Target, an acylphosphatase from Bacteroidales: MEKRFQIYISGNVQRVGFRHQAFQQAKLSGIRGKAMYIDRGLLIEAEGDPEQLNFFVDWCRSGPDGCSIESFEVREMPPFHYTGFEIIHGVISSDSPVDSMIRS

Starting minibinder, 77 residues: QPPPNFTVIQRRLKRDGPRAVISPAERRFLDEFLEGAREEVAAELALPSGALTPNDRANLAAFARTMAEVARLYRQQ

Modelled complex:
Amino acid sequence: MEKRFQIYISGNVQRVGFRHQAFQQAKLSGIRGKAMYIDRGLLIEAEGDPEQLNFFVDWCRSGPDGCSIESFEVREMPPFHYTGFEIIHGVISSDSPVDSMIRS
Amino acid sequence: QPPPNFTVIQRRLKRDGPRAVISPAERRFLDEFLEGAREEVAAELALPSGALTPNDRANLAAFARTMAEVARLYRQQ
Repeated sequence: MEKRFQIYISGNVQRVGFRHQAFQQAKLSGIRGKAMYIDRGLLIEAEGDPEQLNFFVDWCRSGPDGCSIESFEVREMPPFHYTGFEIIHGVISSDSPVDSMIRS
Repeated sequence: QPPPNFTVIQRRLKRDGPRAVISPAERRFLDEFLEGAREEVAAELALPSGALTPNDRANLAAFARTMAEVARLYRQQ
């Protein structure tokens, strides 16, 4: 059964290639979701097979060279049923509910 | 089995240089990755001058330099 994770990452993680690397890793792994900047970091939604999700999350814990991660949180959520993986441009307020921040 | 990982390939290229072994699957991944990275950097640099902080610009410049280095090392294969 597929799962969905919300991955919150803070630190020096913006414009270091994190969203692009996440997109490319997700495409190869059958992971669907979105990656977007938030006020103080990065939010990644990842949905797919539990084994592939674990590999994806493990990659996110390190991030690209050149980033520095100050905090890393993962929350399991009910499936949303994403059809692809998309980079969301712009910066989304961290005060907004996470589900309302995600476009389908 | 884990999919190709840009960081793993990058470290292999930096460690081994021209002797790095890059599989056909890894080559296809890297080609798409580097093209997408160039497009992302170009799009961010096209933003109005006030849209990026000095730290954002430093990060983007460092990312662009890293992509150029990997492209150079990869081409030496």

The binder initially covers the target helix running from Phe18 to Leu28, along with nearby loop residues such as Arg15 and Asp65. All structures and binding effects here are computational predictions, not experimental measurements. Each mutant is compared with the parent, the best design so far.

## Mutant 1

Problem: What does N55D do in binder helix 3?

Solution: Predicted binding is essentially unchanged, and the parent stays. Asn55 hydrogen-bonds to target Asn12, whereas Asp55 finds no steady partner, so that bond seems to matter little.

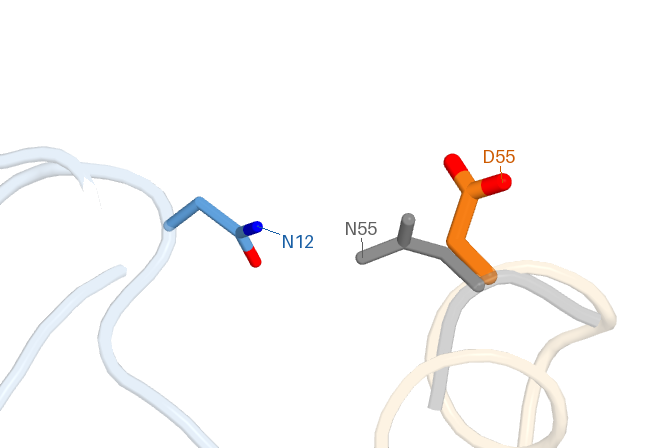
N55D near target Asn12, with the old side chain gray, the new one orange and target residues blue. Dashes in these pictures mark polar contacts in a single prediction; only those that persist from model to model count as bonds in the text.

## Mutant 2

Problem: How does N59F, also in helix 3, fare?

Solution: Predicted binding is much stronger, and this becomes the parent. Asn59 hydrogen-bonds to target Asn12 and the Gln14 backbone, and touches Arg15 and Val16. Phe59 instead rests against target Gln14, Arg15, Tyr37 and Val91, plausibly burying more surface.

The whole binder also shifts, which may contribute. Its Pro3 reaches target Phe55, and its Thr7 hydrogen-bonds to target Trp59 and the Gly63 backbone. Binder Glu32 loses its salt bridge to target Lys27, and binder Phe33 leaves target His20.

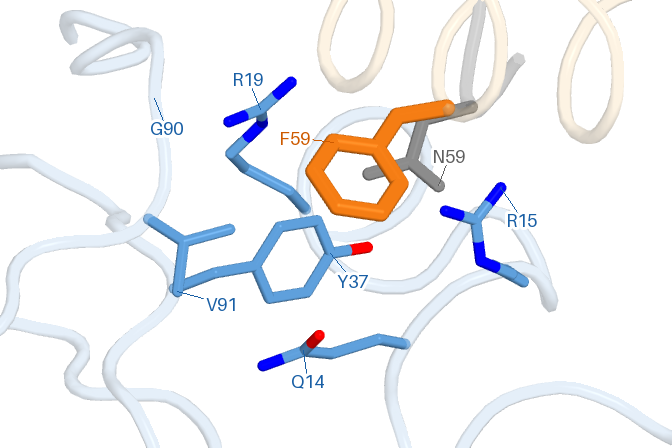
N59F near target Arg15, Tyr37 and Val91, with the old binder laid onto the new pose.

## Mutant 3

Problem: What follows from A62L in helix 3?

Solution: The calculation strongly disfavors it. Ala62 only grazes target Arg15, and the mutant cannot be placed reliably. Leucine may be too bulky here.

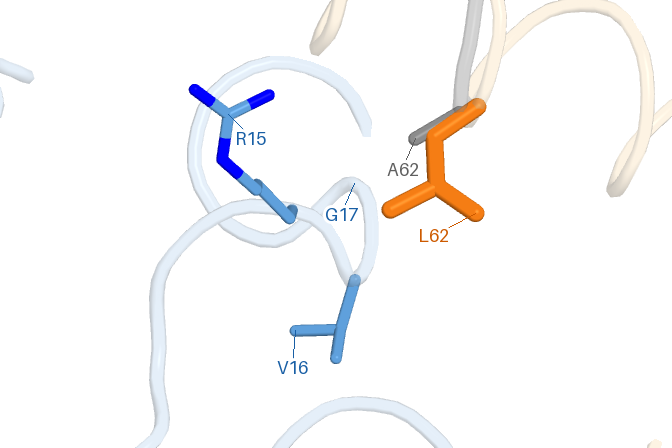
A62L overlaid on the parent's pose, beside target Arg15, Val16 and Gly17.

## Mutant 4

Problem: What is the effect of P3S in the binder's N-terminal loop?

Solution: Computed binding drops sharply. Pro3 lies against target Phe55, while the serine mutant has no dependable pose. A small polar side chain probably covers that aromatic surface poorly.

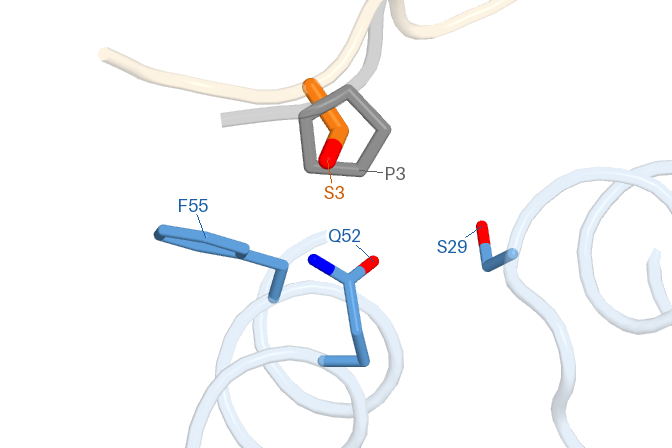
P3S overlaid on the parent's pose, near target Ser29, Gln52 and Phe55.

## Mutant 5

Problem: How does F29Y in binder helix 2 compare?

Solution: It comes out far behind in the prediction. Tyr29 keeps the phenylalanine's contact with target Leu28 and adds a hydrogen bond to target Gln25, but binder Thr7 loses its bond to the target Gly63 backbone. These changes do not readily explain so large a loss.

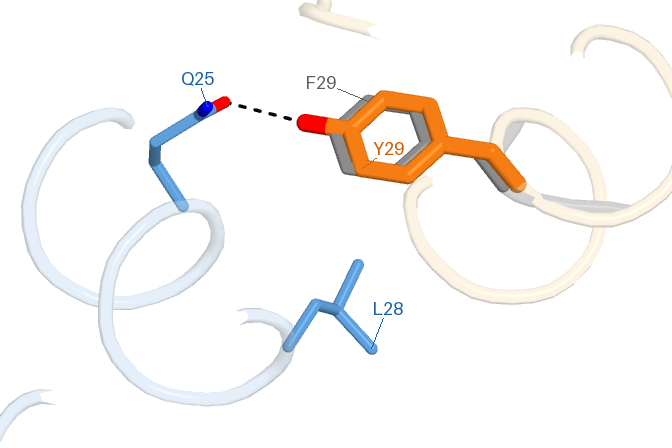
F29Y beside target Gln25 and Leu28.

## Mutant 6

Problem: What happens with F59L in helix 3?

Solution: The modelled interface deteriorates badly, leaving no trustworthy pose. Leucine is nonpolar too, but may lack the ring's reach and flat face against target Gln14, Arg15, Tyr37 and Val91.

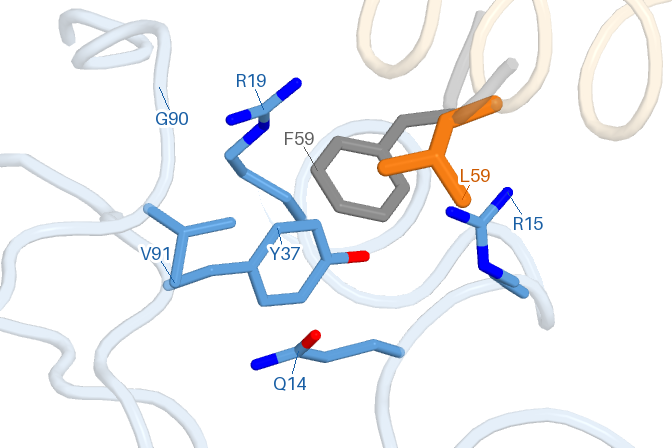
F59L overlaid on the parent's pose, near target Arg15, Tyr37 and Val91.

## Mutant 7

Problem: What does D56T do in helix 3?

Solution: Predicted binding is far weaker, with no reliable placement. In the parent, Asp56 forms a salt bridge with target Arg19, touches His89 and hydrogen-bonds to the Gly90 backbone. Neutral threonine cannot supply the salt bridge, a likely cause.

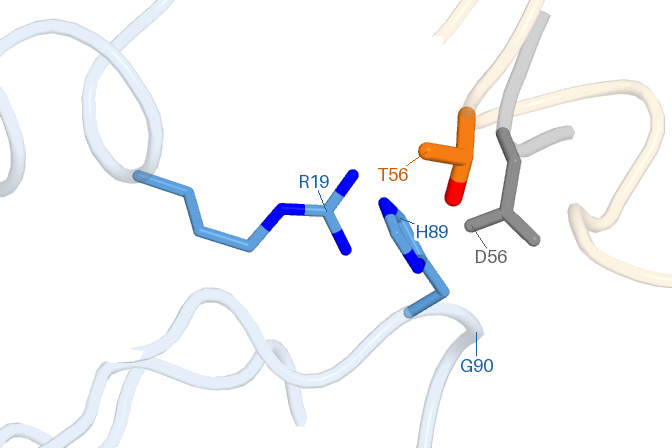
D56T overlaid on the parent's pose, near target Arg19, His89 and Gly90.

## Mutant 8

Problem: How does E32R in helix 2 affect the design?

Solution: Computed binding goes down steeply, and the pose becomes uncertain. Glu32's contact with target Leu28 does not explain this, though a positive charge may be unwelcome near target Lys27.

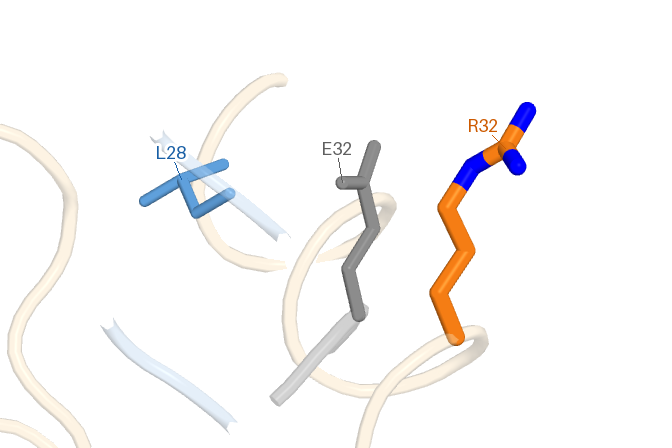
E32R beside target Leu28.

## Mutant 9

Problem: How does D56S in helix 3 fare?

Solution: It too is heavily disfavored by the calculation, with no settled pose. Serine lacks threonine's branching, so their shared lack of charge opposite target Arg19 is the likelier explanation.

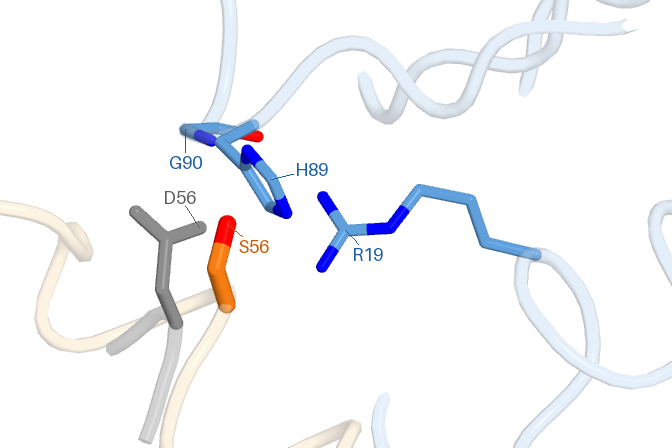
D56S overlaid on the parent's pose, near target Arg19, His89 and Gly90.

## Mutant 10

Problem: What results from A58D in helix 3?

Solution: Predicted binding is much weaker. Ala58 just brushes target Arg15, and no convincing complex emerges with aspartate. The contacts give no clear reason, but a nearby arginine evidently does not guarantee that an acid helps.

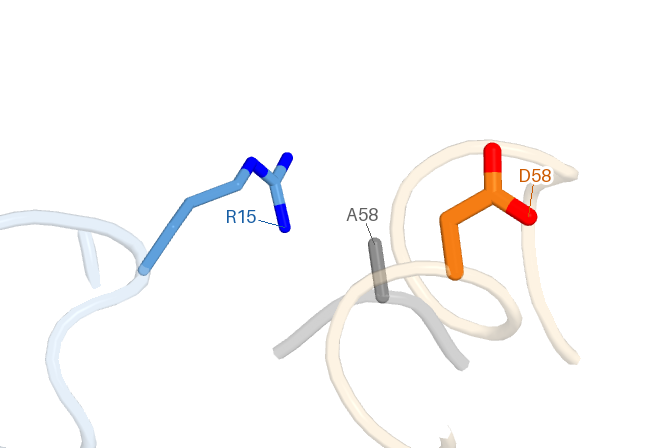
A58D beside target Arg15.

## Mutant 11

Problem: What is the outcome of F33H in helix 2?

Solution: The modelled interface deteriorates greatly and its arrangement is unclear. Phe33 lies across target Gln21, Gln24, Gln25 and Leu28. Smaller, more polar histidine probably fills this stretch of helix less well.

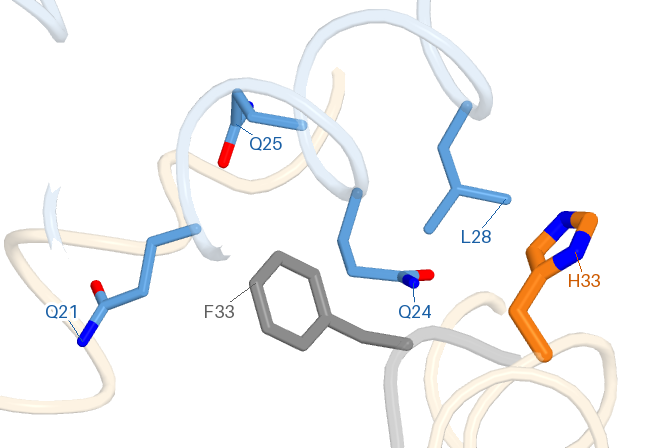
F33H overlaid on the parent's pose, near target Gln21, Gln24, Gln25 and Leu28.

## Mutant 12

Problem: How does D56Y in helix 3 compare?

Solution: This mutant falls far behind in the prediction and lacks a credible pose. Small, branched and aromatic replacements all lose, suggesting that the carboxylate facing target Arg19 is what counts.

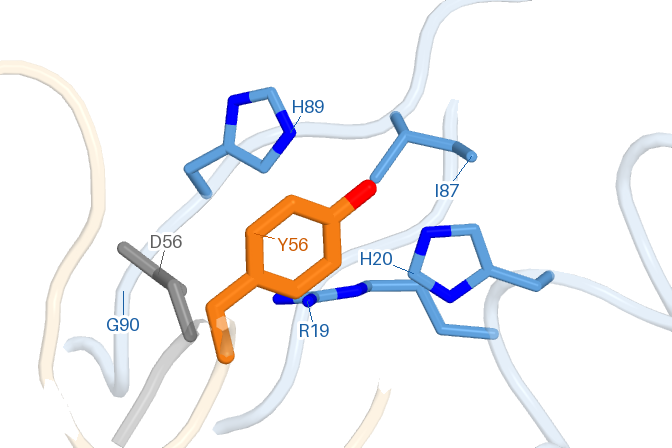
D56Y overlaid on the parent's pose, near target Arg19, His89 and Gly90.

## Mutant 13

Problem: What does E40Q do in helix 2?

Solution: Computed binding goes up, and E40Q joins N59F in the parent. Glu40 touches target Phe23 and Ile87 without a salt bridge. Gln40 sits against target His20 and Phe23 and hydrogen-bonds to Gln24. A neutral amide is probably easier to bury here, and can donate hydrogen bonds as well as accept them.

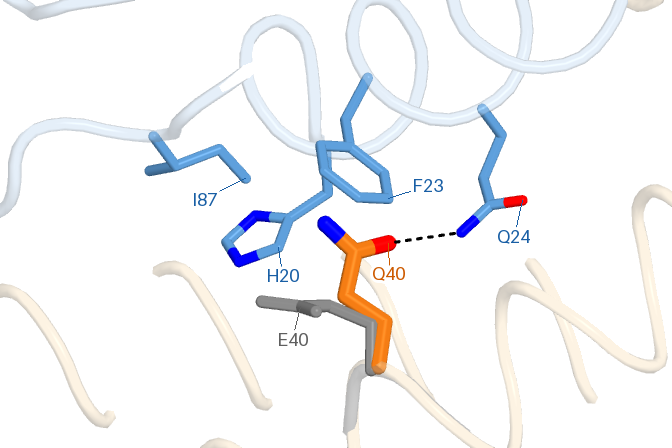
E40Q among target His20, Phe23, Gln24 and Ile87.

## Mutant 14

Problem: What follows from F59D in helix 3?

Solution: The calculation strongly favors it, and Asp59 replaces Phe59 in the parent. The ring contacts target Arg15, Tyr37 and Val91. Aspartate gives up Val91 but adds a salt bridge to target Arg19 and hydrogen bonds to Tyr37 and the backbone of Arg15, Val16 and Gly17. Binder Ala62 also gains contact with target Val16.

This loop resembles a phosphate-binding cradle, whose backbone NH groups suit an anion. That would explain why aspartate does best: asparagine lacks the charge, phenylalanine offers broad packing instead, and leucine offers neither.

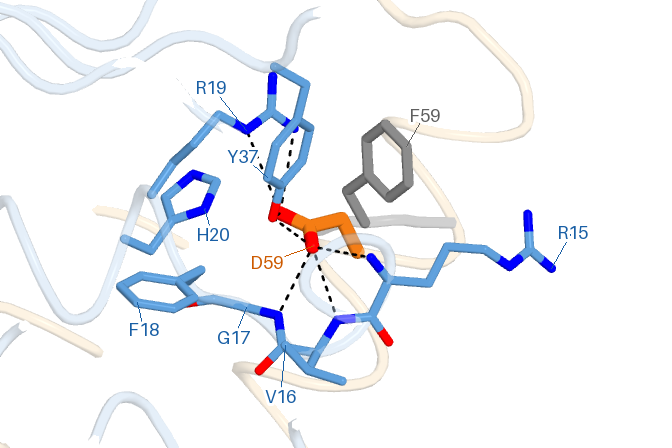
F59D beside target Arg15, Val16, Gly17, Arg19 and Tyr37.

## Mutant 15

Problem: What is the effect of F63W in helix 3?

Solution: Predicted binding is weaker, so Phe63 stays. Both rings contact target His20 and Gln21. With tryptophan, binder Thr7 gains a hydrogen bond to target Gln21 while binder Met67 loses touch with it. The larger ring may disturb neighboring packing.

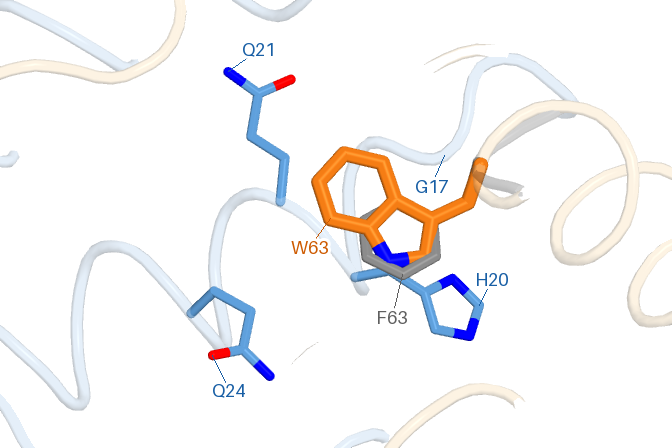
F63W near target Gly17, His20, Gln21 and Gln24.

## Mutant 16

Problem: How does P3Y in the N-terminal loop fare?

Solution: It comes out about level in the prediction, and Pro3 is kept. Proline touches target Ser29 and Phe55. Tyrosine retains Ser29 but trades Phe55 for packing and a hydrogen bond with target Gln52. Unlike serine, it may be large enough to find compensating contacts.

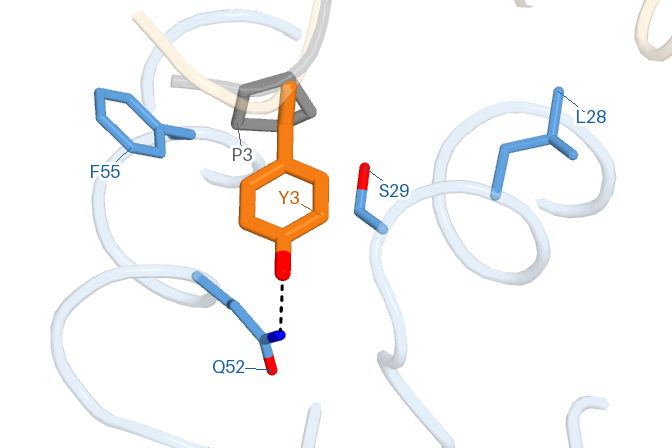
P3Y near target Ser29, Gln52 and Phe55.

## What the target wants

The best design carries E40Q/N59D, with a confidently modelled interface and far stronger predicted binding than the start.

Final sequence: QPPPNFTVIQRRLKRDGPRAVISPAERRFLDEFLEGAREQVAAELALPSGALTPNDRADLAAFARTMAEVARLYRQQ

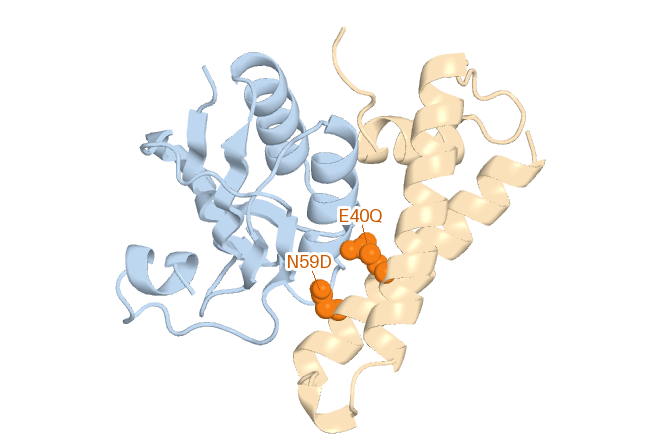
The final complex, with the target pale blue, the binder pale orange and side chains that differ from the start as orange spheres.

The predictions favor aspartates at binder positions 56 and 59. Both pair with target Arg19, and Asp59 also engages the target backbone from Arg15 to Gly17. Along the target helix from His20 to Leu28, they favor phenylalanine at binder positions 29, 33 and 63 and neutral glutamine at 40. Binder position 3 accepts proline or tyrosine, and position 55 accepts asparagine or aspartate, at least in the starting pose.

The calculations advise against removing the binder's charge at 56, reversing it at 32, or replacing the small alanines with aspartate at 58 or leucine at 62. They also disfavor serine at 3, leucine at 59, and even the aromatic swaps F29Y, F33H and F63W.